The target is a MIP18 family-like domain-containing protein from Sphingomonadales.

Target sequence: MHDLEGLIRRELDTIKDPCSIASGVPLGLDEMGLIDRIDIVGAAVTVYLRLTSPFCHMIGFFHVEAARLLGAIDGIETVQVIADNGLDWTPSLISAKAQRLRSERILAMADGLSEPA

Starting minibinder sequence: SNYWNEDEDPKDRYRFYRRNPKKIKRAFRRRYGPGISNRALLAEFLREFEMFSEDELRKMGVSREEMRELMREIVYN

Predicted starting complex, target first:
């Protein structure tokens, strides 16, 4: 909440990944596990993406959307997006985040036999 | 190290595909599970490659038919 990286990550998560094969449902860049690293040097931000496939051709789309969203943030003057070769992403990057959230919901539902949803 | 960027020549991307077929196949098998058949894997590859525009293919210096042949080679090699 109080750091610039967290704000940047939340803004980037509003960009839905149309290249995702694993979900079948559009998910944001962070939820999909596509954000590898965010570097902030002065007013320059570089976003490093881990692509779902070596055949993903969406880097231009991601750059345009990231520049639009992050350029609206005070203190950011330049935005660069650099994508990897698409060999390192696995569905477990989604599942890790989803499993934590799902496990919390499963535990809440197990207890929630005494309370409505 | 493994990052692409906007200055990268699209022909270098195509060369990467040709030079790394086993790495690409392994990455996809991790994605879909080791039990996926070659036929099903090829179908997934072709689905992704049909998303390339003709302009993107032209910049890579490759025809759509050459890309399809590459995909078969990656899957069945």

All structures and binding changes here are computational predictions, not measurements.

Relative to the starting binder, our first template, mutating Tyr17 to Ile and Arg31 to Leu makes the predicted interaction far weaker. Binder Tyr17 lies against target Pro54 and Phe55 and hydrogen-bonds to the Pro54 backbone, while binder Arg31 bonds to the backbone of target Thr52 and touches Trp89. The candidate has no reliable pose, and either mutation could be responsible.

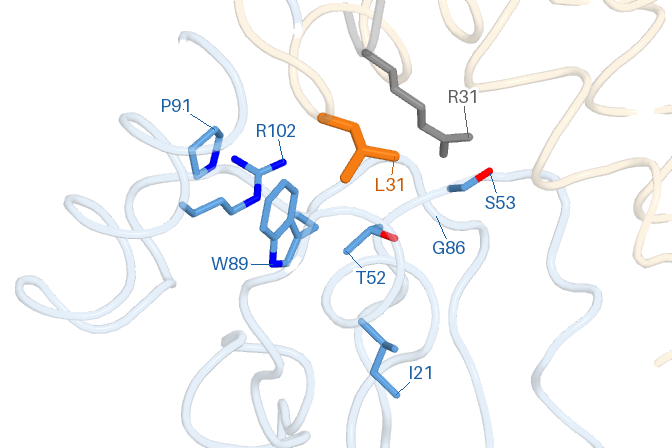
Arg31 to Leu near target Thr52 and Trp89, with the old side chain gray, the new one orange and target residues blue. These views use one predicted model apiece and draw its polar contacts as dashes; a bond that most other predictions lack is treated as absent in the text.

The short version for Arg13 to Ala: worse predicted binding. From the binder's first helix, Arg13 hydrogen-bonds to the backbone of target Cys56. Alanine's methyl group cannot do that, a plausible cause, although this candidate cannot be placed with confidence.

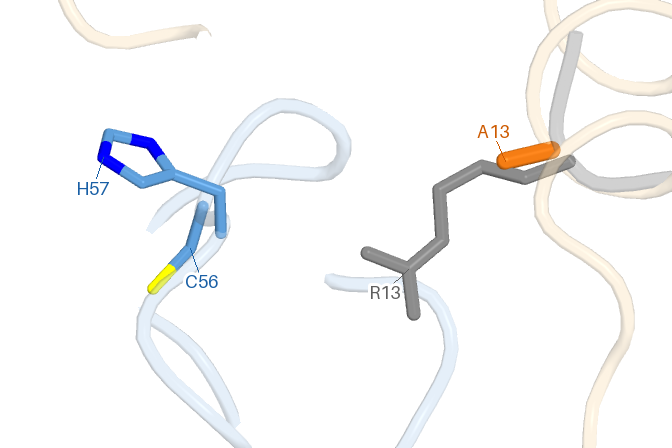
Arg13 to Ala, laid onto the template's pose, near target Cys56 and His57.

Tyr17 to Trp with Glu44 to Asp leaves predicted target engagement comparable to the template's. Tryptophan keeps tyrosine's backbone bond and its packing on target Pro54 and Phe55, suggesting that another aromatic hydrogen-bond donor can serve here. Binder residue 44 makes no lasting contact either way, and binder Trp4 loses its bond to the target's Asp84 backbone. Neither mutation is kept.

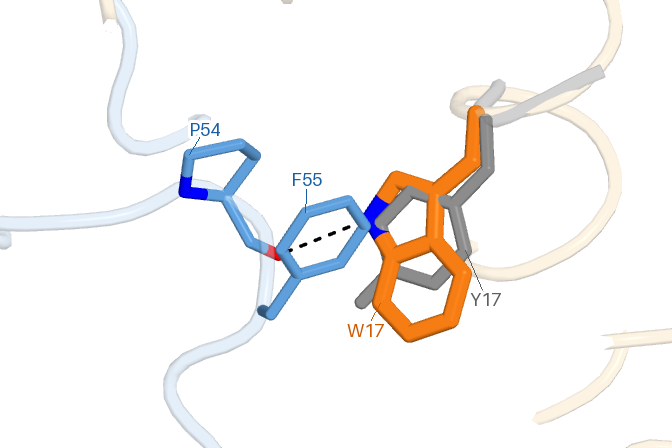
Tyr17 to Trp beside target Pro54 and Phe55.

With Arg13 to Glu in place, modelled binding is weaker than the template's. No dependable pose emerges, but glutamate, like alanine, lacks a side-chain donor for the backbone of target Cys56, which could explain both results.

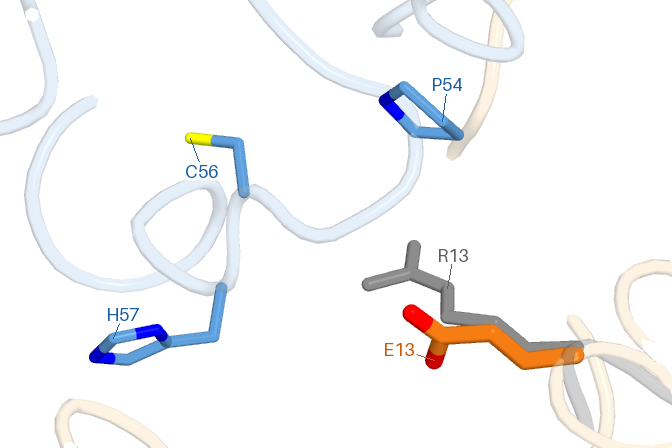
Arg13 to Glu, laid onto the template's pose, near target Pro54, Cys56 and His57.

The candidate carrying Asn5 to Ser and Asp12 to Ala is predicted to bind about the same. Neither position holds on to the target before or after. Elsewhere, binder Asn2 gains packing against target Asn85, while binder Arg31 slips off target Trp89. The template stays.

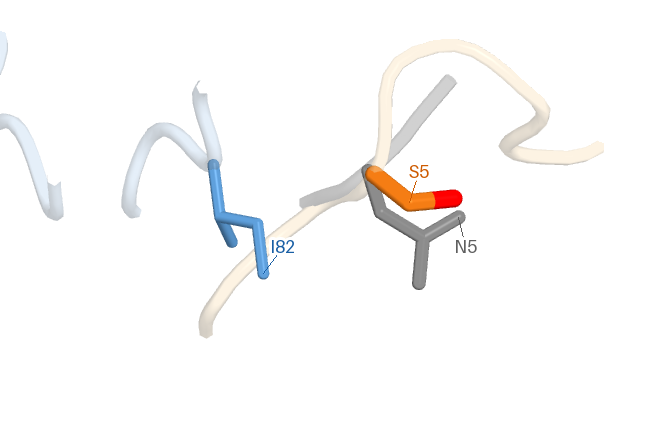
Asn5 to Ser near target Ile82.

If the binder takes Phe45 to Leu and Phe49 to Tyr, the complex is expected to form about as readily. Both original rings touch target Phe55. Leucine keeps that contact, tyrosine does not, and binder Met67 joins in, so the nonpolar lining around this target ring seems adaptable. The pair is not carried forward.

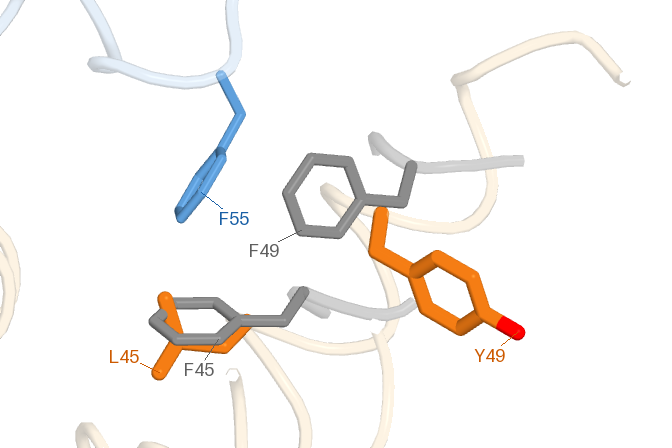
Phe45 to Leu and Phe49 to Tyr, with target Phe55.

Relative to the template, Tyr32 to Leu makes the computed interaction neither stronger nor weaker. Neither side chain engages the target consistently. Binder Glu48 picks up target Phe55 and binder Phe28 loses touch with target Ser53, with no evident net effect, and tyrosine stays.

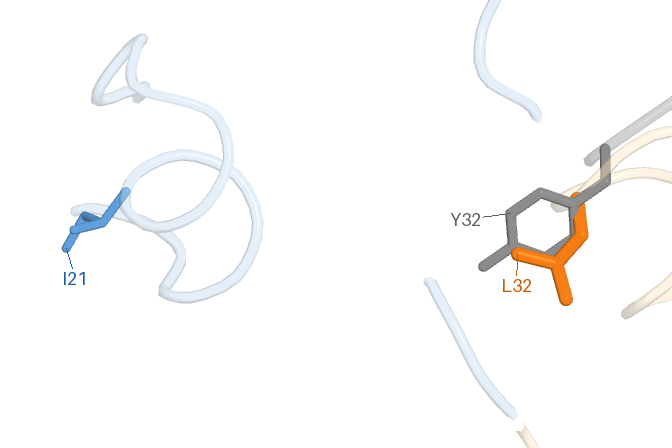
Tyr32 to Leu near target Ile21.

In short, Phe45 to Met with Glu56 to Ser gives better predicted binding. Methionine retains the contact with target Phe55, and its flexible chain may fit that ring more comfortably. Serine gives up glutamate's contact with target His57. No new contact explains the gain, and neither mutation can be credited alone. This candidate becomes the template.

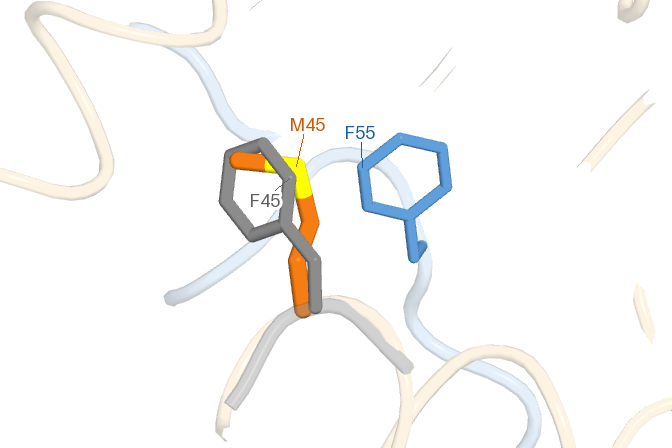
Phe45 to Met beside target Phe55, with the old binder laid onto the new pose.

The effect of Tyr17 to Lys is a large drop in predicted engagement, with no trustworthy pose. Lysine can donate hydrogen bonds but has no flat ring to lay against target Pro54 and Phe55. Since tryptophan is tolerated, aromatic packing is probably what this position needs.

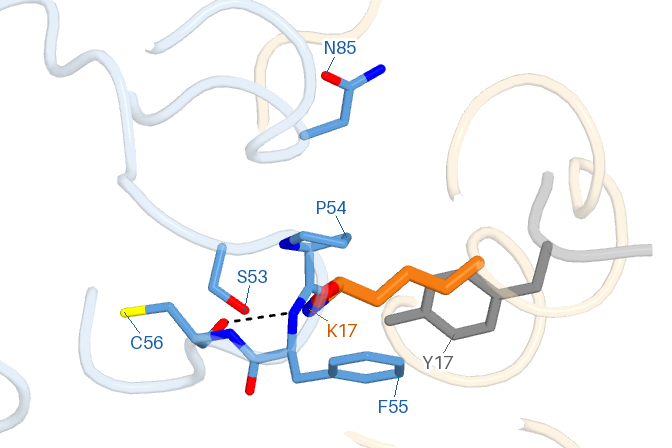
Tyr17 to Lys among target Pro54, Phe55, Cys56 and Asn85.

With Tyr3 to Thr and Arg31 to Tyr in place, predicted binding is far weaker. In the current template, binder Tyr3 rests on target His57, and binder Arg31 on target Thr52 and Trp89. One mutation removes a ring and the other replaces a flexible, charged chain with one. The resulting pose is uncertain, and their effects cannot be separated.

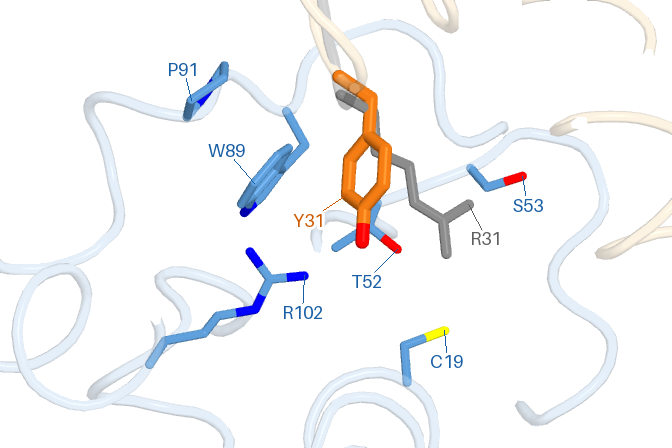
Arg31 to Tyr near target Thr52, Trp89 and Arg102.

The candidate with Ser1 to Arg and Ile24 to Val is expected to bind much worse. Binder Ser1 has no stable contact, whereas binder Ile24 sits against target Pro54 and Phe55. Valine, one carbon smaller, may leave a gap there, but no pose is firm enough to show it, and the new arginine could also contribute.

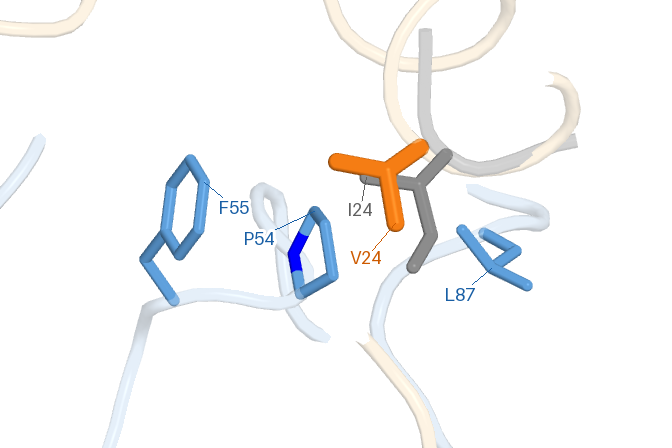
Ile24 to Val near target Pro54, Phe55 and Leu87.

If Phe49 is mutated to Leu, the complex is predicted to form more readily. In this template Phe49 no longer touches the target steadily, and neither does leucine, so the contacts do not explain the gain. Better packing within the binder is one possibility. Leu49 joins the template.

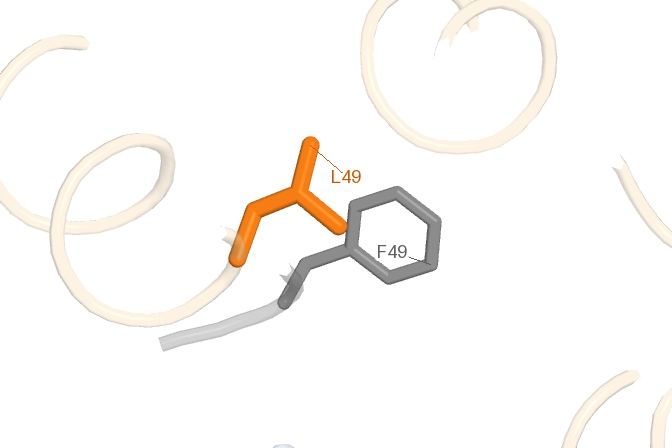
Phe49 to Leu, with no target residue close enough to draw.

Relative to that template, Arg31 to Ser with Phe52 to Leu makes the modelled interaction far weaker. Serine still touches target Trp89 but loses the bond to the Thr52 backbone, while leucine keeps target His57 and loses Phe55. New contacts appear, including hydrogen bonds from the binder's Ser31 backbone to target Arg102 and from binder Tyr17 to target His57. They apparently cannot replace what is lost.

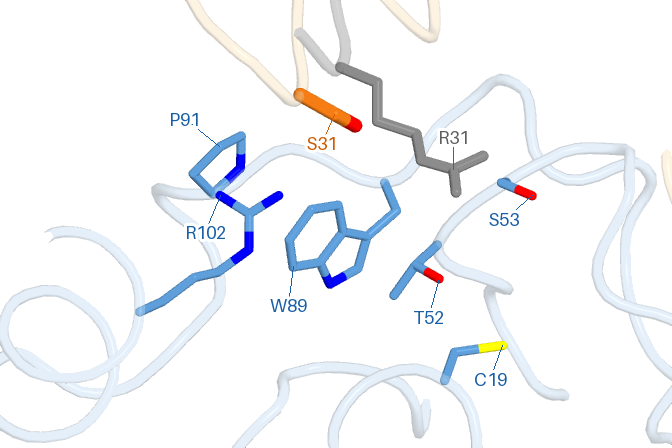
Arg31 to Ser near target Thr52, Trp89 and Arg102.

The short version for Phe28 to Tyr with Arg47 to Met: much worse predicted binding. Tyrosine preserves the packing on target Ser53, Pro54 and Phe55 and even adds a hydrogen bond to Ser53, while binder residue 47 has no persistent contact in either form. The contacts do not account for the drop, though burying a hydroxyl can cost more than its bond repays.

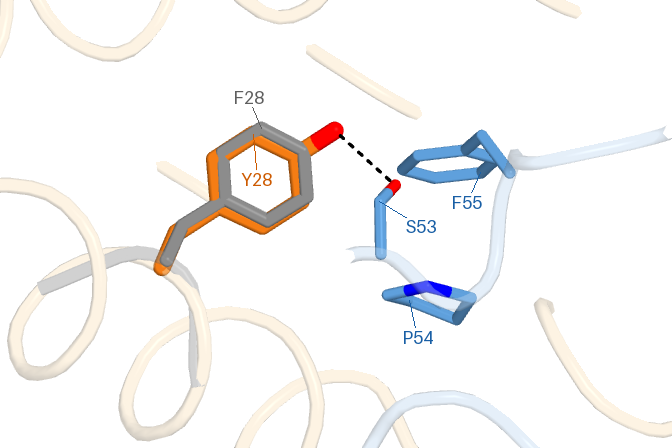
Phe28 to Tyr beside target Ser53, Pro54 and Phe55, with the old binder laid onto the new pose.

Together, Phe28 to Leu and Arg31 to Lys improve predicted target engagement. Leucine covers the same target stretch, Ser53 to Phe55, so a ring is not required. Lysine keeps the positive charge and the contact with target Trp89, and both bonds to and packs against target Thr52, where arginine bonds to the backbone. Either mutation may drive the gain, and both enter the template.

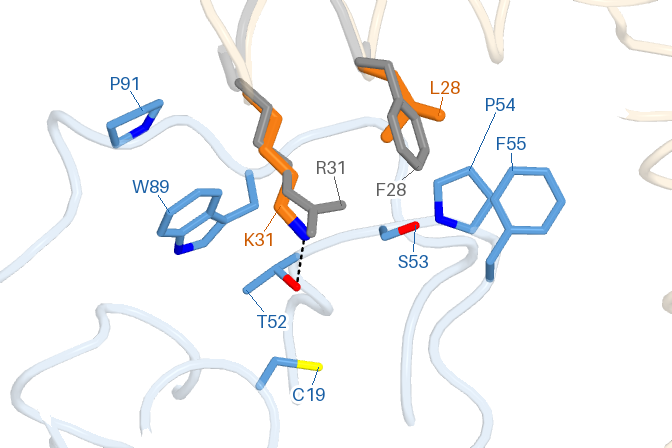
Phe28 to Leu and Arg31 to Lys, with target Thr52 through Phe55 and Trp89.

With Lys23 to Met and Lys31 to Met in place, computed binding is far weaker than the template's. Binder residue 23 still meets target Leu87, and residue 31 still meets target Thr52 and Trp89, but both positive charges and the bond to Thr52 are gone. Target Ser53 also loses binder Leu28 and Glu48, and target Phe55 loses binder Phe52. Fresh contacts, including bonds from the binder backbone to target Arg102, suggest a shifted and less favorable fit.

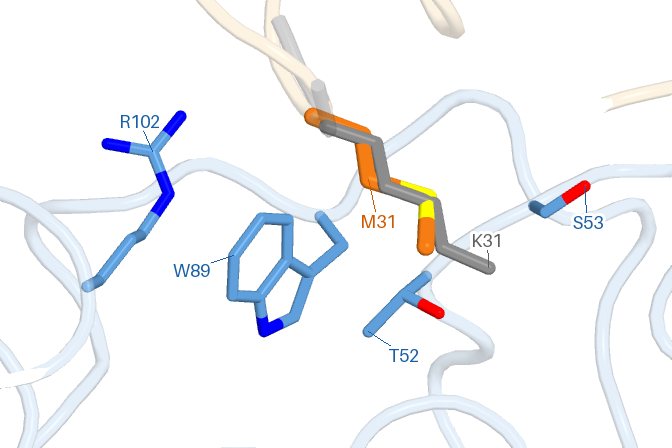
Lys31 to Met near target Thr52, Ser53, Trp89 and Arg102, with the old binder laid onto the new pose.

The Asn2 to Gln candidate is predicted to bind about as well as the template. This position bonds to target Asn85 backbone to backbone, so the side chain can lengthen while the bond persists. Asparagine is retained.

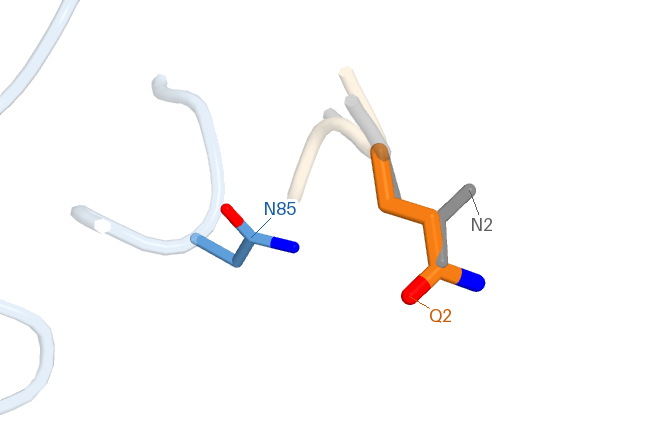
Asn2 to Gln beside target Asn85.

If Pro10 is mutated to Gly, the complex is expected to form about as readily as before. Neither residue makes a sustained target contact. Binder Arg13 regains its bond to the backbone of target Cys56, absent from the current template, without a clear benefit. The mutation is not kept.

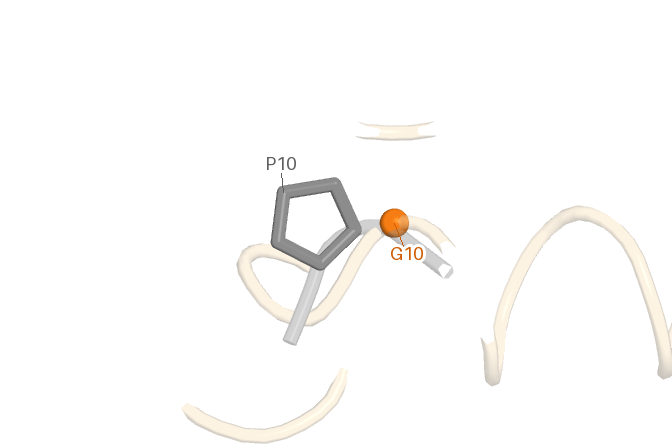
Pro10 to Gly, with no target residue near enough to show.

The best design overall carries Phe28 to Leu, Arg31 to Lys, Phe45 to Met, Phe49 to Leu and Glu56 to Ser, and is predicted to bind far better than the start, with a confidently modelled interface.

Final sequence: SNYWNEDEDPKDRYRFYRRNPKKIKRALRRKYGPGISNRALLAEMLRELEMFSEDSLRKMGVSREEMRELMREIVYN

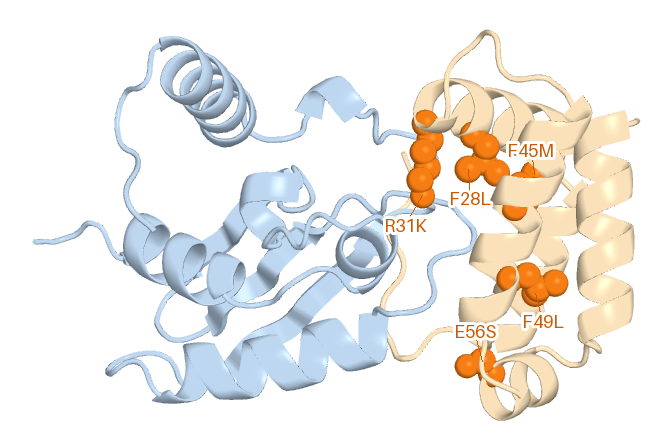
The whole final complex, with the target pale blue, the binder pale orange and side chains that differ from the start as orange spheres.

The predictions favor a binder that surrounds the target's Phe55 with hydrophobic side chains. Binder Tyr17, Ile24 and Leu28 cover both that ring and the neighboring target Pro54, and binder Met45, Phe52, Met67 and Met71 complete the lining. Position 17 appears to need an aromatic ring, with tyrosine and tryptophan both also bonding to the target backbone. Positions 28, 45 and 49 fare best with leucine or methionine, though only Leu49 is shown to help on its own.

Beside this patch, the predictions favor a long, positively charged hydrogen-bond donor at binder position 31, facing target Thr52 and Trp89. Every candidate without lysine or arginine there fares far worse, although each carries a second mutation. Around these sites, binder Glu48 bonds to target Ser53, and binder Phe16, Lys23, Ala27 and Arg30 gather around target Leu87. The binder's opening loop pairs its backbone with target Ala83 and Asn85, while its Tyr3 and Glu6 bond to target Asp36 and His63.

The predictions argue against lysine at binder position 17 and against alanine or glutamate at 13, even though the Arg13 bond comes and goes. Less certainly, since the mutations come in pairs, they discourage shrinking binder Ile24 or Phe52 and placing tyrosine at 28. Above all, they favor preserving the fit along target Thr52 to Phe55 over collecting new contacts elsewhere.